# Editing a minibinder against a CheW-like domain

The starting design is an 87-residue helical minibinder that lays its second helix across a CheW-like domain-containing protein from the PVC group of bacteria.

Target sequence: MLQILFHIGEERYALDSRDVAEIVPMVHFKEIPRAPDYVLGVFLYRGEVVPALDLSLLAGKARCRALMSTRILLVHYQVREGVVRLLGLVAEQVTDTAHVSEGRISAAGVAAKEAPWLGGVAADAGGLIQTVRVEQLLPDPVRAILFPEGGGLS

Starting design: NRKEIIEELKRFKEEGKIELKRSKPEDKTEAKILIDVMKIRFMKELKKVVKEIDDPEEAKELYRAFKRIFSDLRKTLMEEFDEKENQ

At one end of that helix, binder E30, I33 and L34 cover target L2, I4, S17 and T97. In the middle, binder V37, I40 and R41 meet target S69, R71 and the stretch from V94 to T97. At the far end, binder M43 and K47 rest against target M68.

All structures and changes in binding here are computed, not measured.

## 1. D82E

Binder D82, in helix 3, has no stable contact with the target. The complex bearing D82E is predicted to be about as tight as the starting one. The pose shifts, but the longer acid finds no partner either, and the starting design remains the running best.

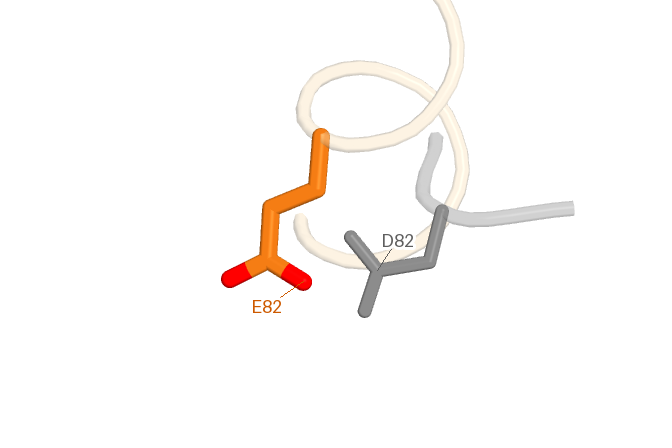
D82E, with the old binder overlaid on the new pose, the old side chain gray and the new one orange; target residues, blue in close-ups, are too distant to appear. These views use one predicted model apiece and draw its polar contacts as dashes; a bond that most other predictions lack is treated as absent in the text.

## 2. I40E

Binder I40 nestles against target S69, R71 and V94. Variant I40E is modelled as a severely compromised binder and is dropped. No reliable pose emerges. Burying a charge here probably costs more than pairing with target R71 could repay.

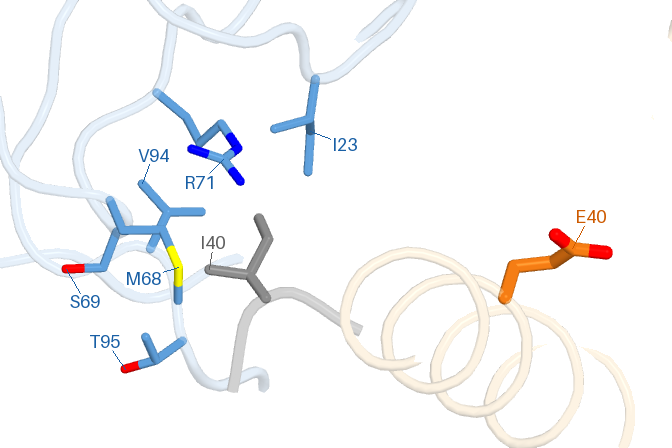
I40E overlaid on the earlier pose, with target I23, M68, S69, R71, V94 and T95.

## 3. K44E

Binder K44, in helix 2, grazes target M68, S69, Q93 and T95. K44E is expected to leave the strength of the complex essentially unchanged and is not kept. The pose shifts and the glutamate hydrogen-bonds to target S69, perhaps merely replacing a bond to water.

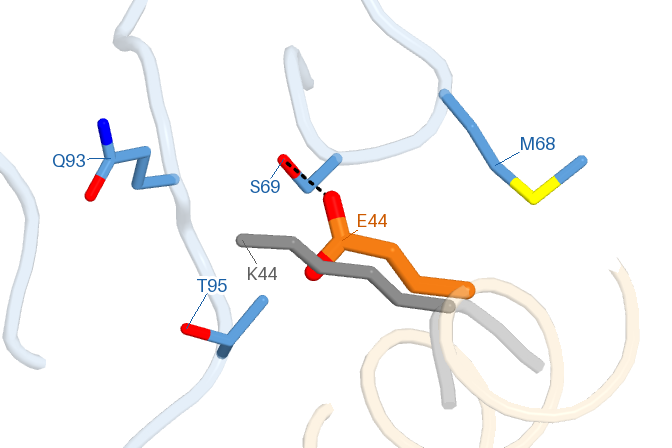
K44E beside target M68, S69, Q93 and T95.

## 4. L34M

Binder L34, in helix 2, lies against target L2 and T97. The complex bearing L34M is predicted to be far tighter, making this the running best.

Methionine keeps only the contact with target L2, but the pose shifts: binder E30 now hydrogen-bonds to target H99, and binder I33 reaches target L2. The flexible, unbranched side chain may let its neighbors settle more comfortably.

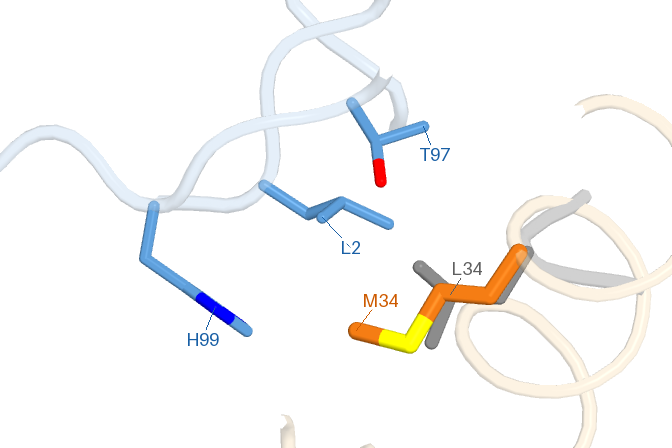
L34M with target L2, T97 and H99.

## 5. Y63F

Binder Y63 sits in helix 3 with no lasting target contact. Variant Y63F is modelled as equivalent to the running best and is set aside. Phenylalanine also stays unengaged, so the hydroxyl seems irrelevant to the interface.

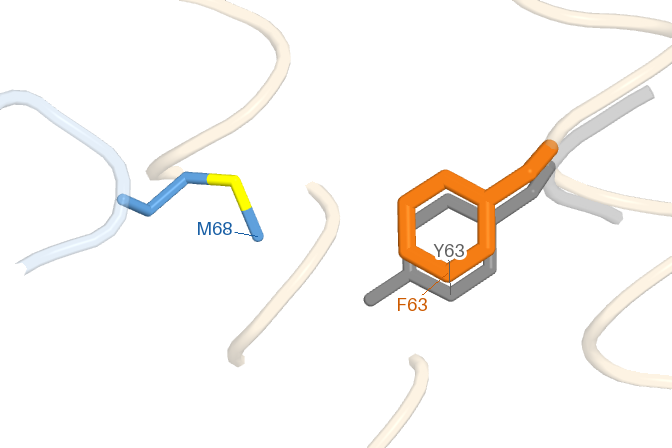
Y63F with target M68.

## 6. S23A

Binder S23, in helix 1, just brushes target H99. S23A is expected to make little difference to binding, so serine stays. Alanine makes the same glancing contact, probably too slight to matter.

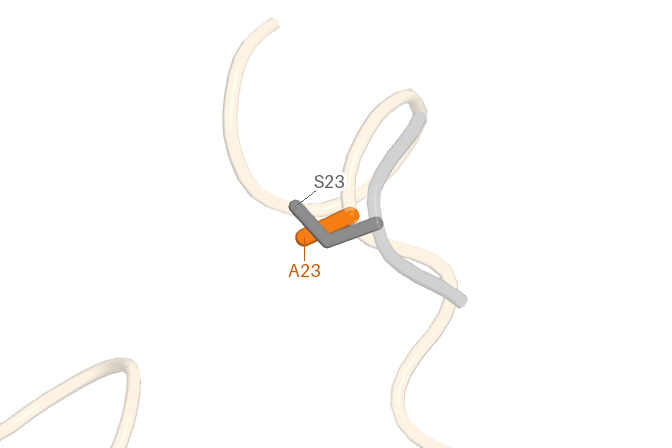
S23A, with no target residue near enough to draw.

## 7. I33A/M34L/R41I

In helix 2, binder I33 touches target L2, I4 and S17, and binder M34 also touches L2. Binder R41 leans on target T95, hydrogen-bonds to its backbone and forms a salt bridge with target D96. The complex bearing all three edits is predicted to be far looser than with the running best, and they are dropped.

Alanine retains only target I4, leucine skims target L2 and T97, and isoleucine touches target T95 without either polar link. Binder E30 trades target H99 for the L2 backbone, binder D36 engages target I23, and binder V37 loses target V94. Reversing the helpful L34M edit, shrinking a hydrophobic side chain and removing a charge could each contribute.

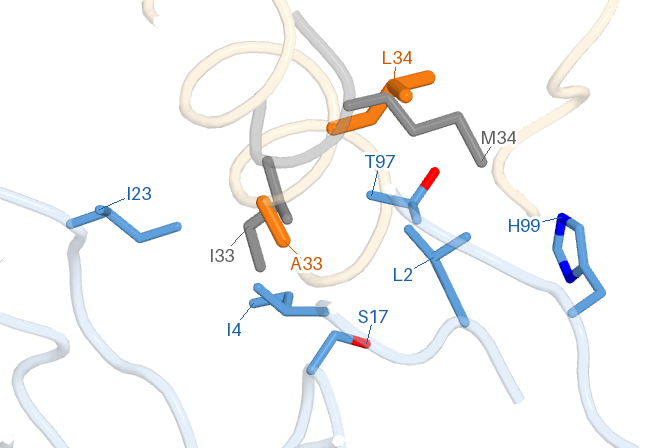
I33A and M34L with target L2, I4, S17, I23, T97 and H99.

## 8. T29H

Binder T29, early in helix 2, has no consistent target partner. Variant T29H is modelled as an improved binder and becomes the running best.

Histidine hydrogen-bonds to the backbone of target S17 and V20, while binder I33 gains contact with target I23. The ring probably spans a gap that threonine cannot, extending the interface.

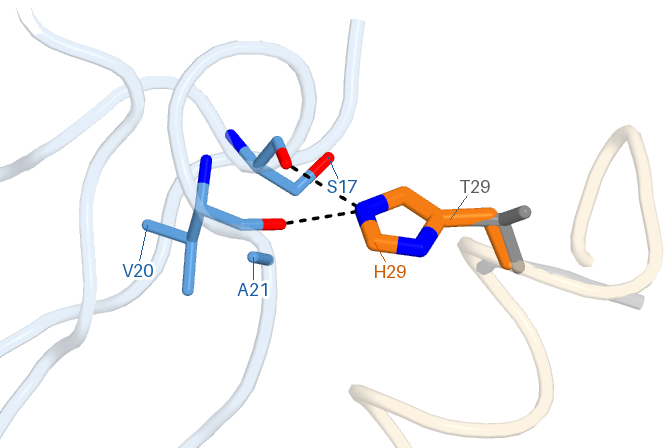
T29H with target S17, V20 and A21.

## 9. M43S/K44L/K47E

At the other end of helix 2, binder M43 and K47 rest on target M68, while binder K44 skims target M68, S69 and Q93. M43S/K44L/K47E is expected to strengthen the complex, and all three edits join the running best.

Serine hardly reaches target M68, glutamate stays against it, and leucine settles onto both M68 and S69. Leucine may be better placed to cover the hydrophobic target methionine, but no variant separates its contribution from the others.

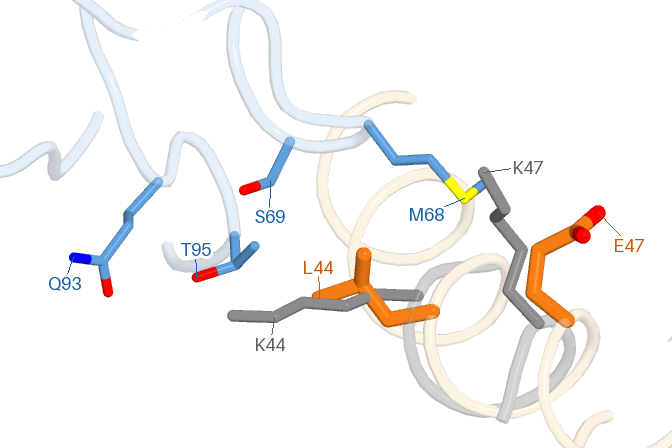
K44L and K47E with target M68, S69, Q93 and T95.

## 10. D36T/R41K/S43G

Along helix 2, binder D36 has no stable partner, R41 holds target T95 and D96, and binder S43 grazes target M68. The edited complex is predicted to be about as tight as with the running best, which stays.

Threonine gains contact with target I23, and glycine loses touch with target M68. Lysine still lies against target T95 but lacks the hydrogen bond and salt bridge. Either those links are dispensable or the other edits offset their loss.

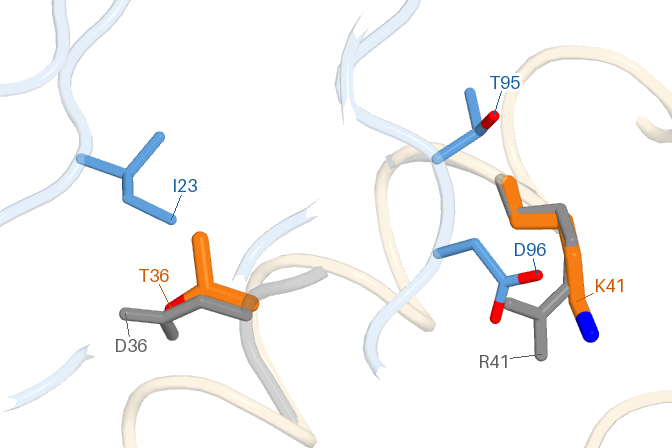
R41K and D36T with target I23, T95 and D96.

## 11. R2P/F12Y/K13R

Binder R2, F12 and K13 lie in helix 1, off the interface. Variant R2P/F12Y/K13R is modelled as a match for the running best and is not kept. None of the replacements engages the target, which likely explains the tolerance.

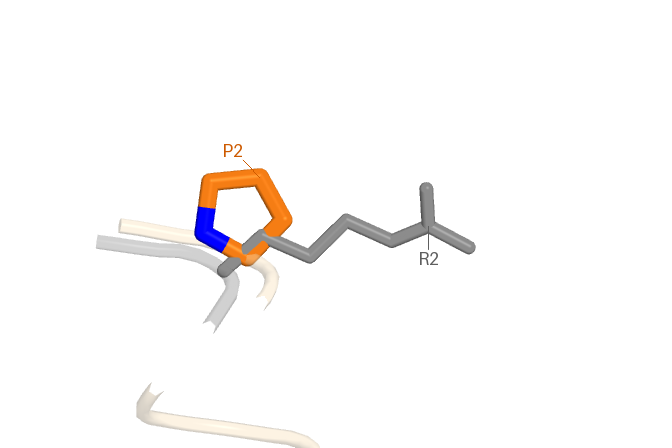
R2P, with no target residue close enough to show.

## 12. K60E

Binder K60, in helix 3, makes no persistent target contact. K60E is expected to leave binding much as it is, so lysine stays. Glutamate has no partner either, and the reversed charge is presumably too remote to matter.

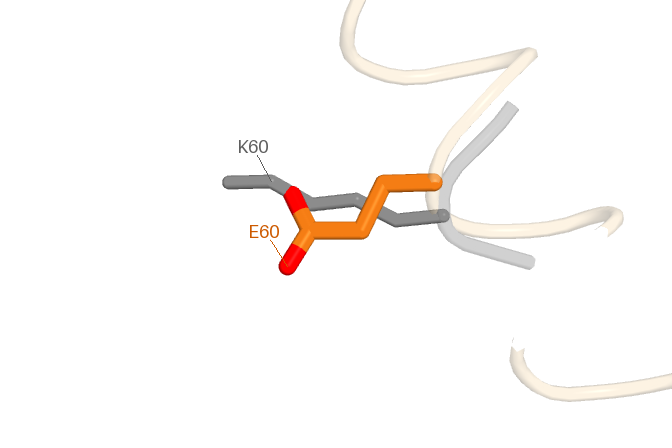
K60E, with no target residue within drawing range.

## 13. K24F/S43A/L44M

Binder K24, in a loop, brushes target H99. Binder S43 grazes target M68, and binder L44 covers target M68 and S69. The complex bearing these edits is predicted to be far looser than with the running best, and they are discarded.

Phenylalanine still only brushes target H99, alanine meets target M68, and methionine reaches target M68, S69 and T95. The pose shifts, and binder R41 no longer lies snugly against T95. Methionine may crowd the arginine, but the contacts do not clearly explain so large a loss or single out an edit.

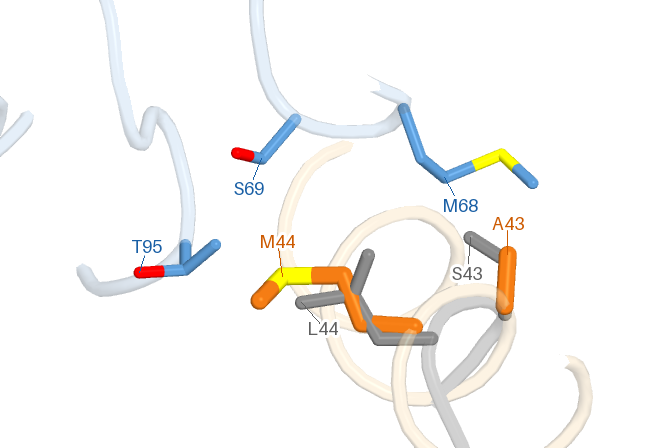
L44M and S43A with target M68, S69 and T95.

## 14. S71D

Binder S71 sits in helix 3, outside the interface. Variant S71D is modelled as equivalent to the running best and is left behind. Aspartate also finds no target partner, so its charge probably has little to act on.

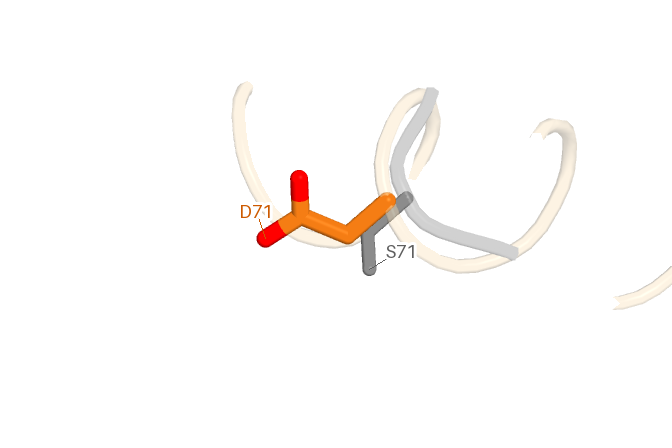
S71D, with no target residue near enough to appear.

## 15. D36T

Binder D36 lies in helix 2 without a regular target contact. On its own, D36T is expected to leave affinity about the same and is not adopted. Threonine again touches target I23, apparently for little net gain. That makes it less likely to have masked a large cost from R41K in variant 10.

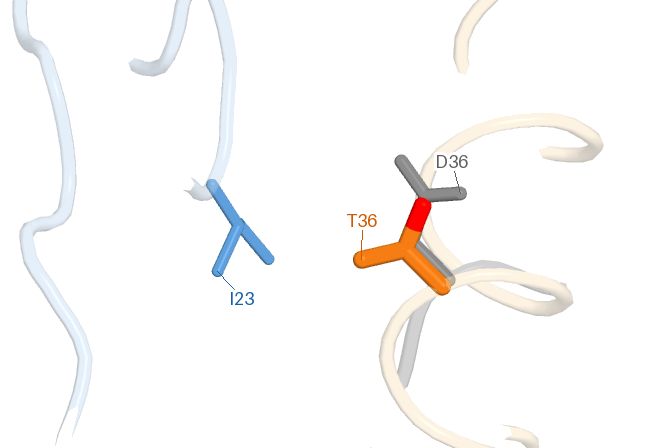
D36T beside target I23.

## 16. I40T

Binder I40 sits mid-interface against target S69, R71 and V94. The complex bearing I40T is predicted to be looser than with the running best, so isoleucine stays.

Threonine keeps those neighbors and adds a hydrogen bond to target R71. Binder I33 gains target V20 and binder D36 engages target I23, while binder R41 loses its salt bridge to target D96. Together with I40E, this suggests that hydrophobic bulk is worth more here than a polar group.

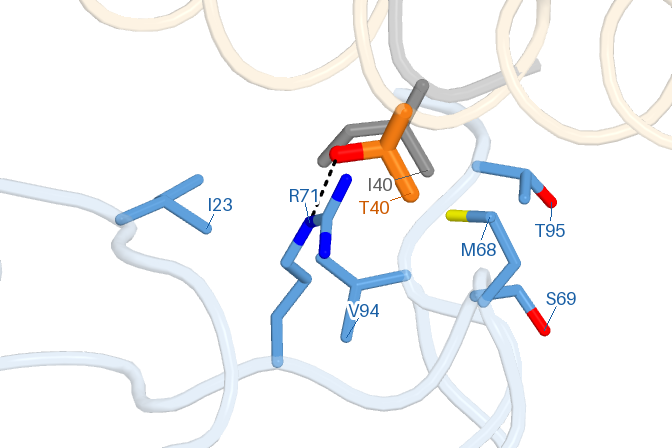
I40T with target I23, M68, S69, R71, V94 and T95.

## 17. V37N

Binder V37, central in helix 2, presses against target V94, T95, D96 and T97. Variant V37N is modelled as a severely compromised binder and is dropped.

Asparagine hydrogen-bonds to the backbone of target D96 and keeps T95 and T97, but loses V94. Binder H29 also gains target A21. These additions probably cannot pay for stripping water from an amide and giving up a hydrophobic contact.

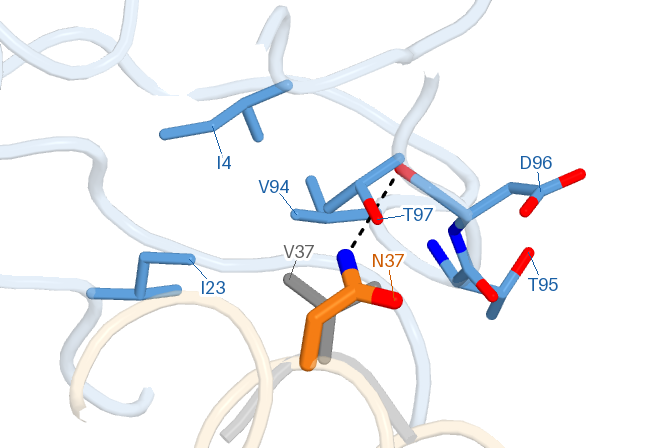
V37N with target I4, I23, V94, T95, D96 and T97.

## What this target wants

The overall best is variant 9, which carries T29H/L34M/M43S/K44L/K47E. It has a confidently modelled interface and is predicted to bind far better than the starting design.

Final design: NRKEIIEELKRFKEEGKIELKRSKPEDKHEAKIMIDVMKIRFSLELEKVVKEIDDPEEAKELYRAFKRIFSDLRKTLMEEFDEKENQ

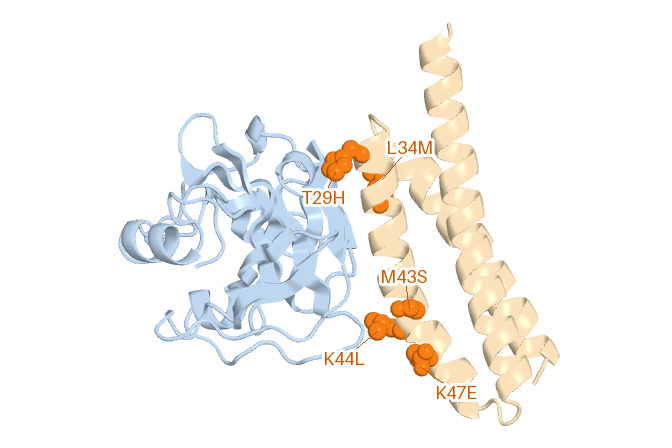
The final complex, with the target pale blue, the binder pale orange and side chains that differ from the start as orange spheres.

The predictions favor an interface carried by helix 2, with a hydrophobic center where binder V37 and I40 meet target V94. The polar or charged replacements tried there all fare worse, even when they add hydrogen bonds.

Toward the start of the helix, they favor methionine over leucine at binder position 34, beside target L2, and histidine at 29 to reach the backbone of target S17 and V20. Binder I33 covers the neighboring hydrophobic patch and binder E30 bonds to target H99, although neither is tested alone.

Toward the other end, the favored combination is binder S43, L44 and E47 around target M68. Binder R41 links to target T95 and D96, though lysine is tolerated in one combination.

The predictions argue against I33A/M34L/R41I and K24F/S43A/L44M as sets, and the edits tried in helices 1 and 3 make little difference. Overall, they favor keeping the center nonpolar and seeking new hydrogen bonds at the rim, where the target's backbone is within reach.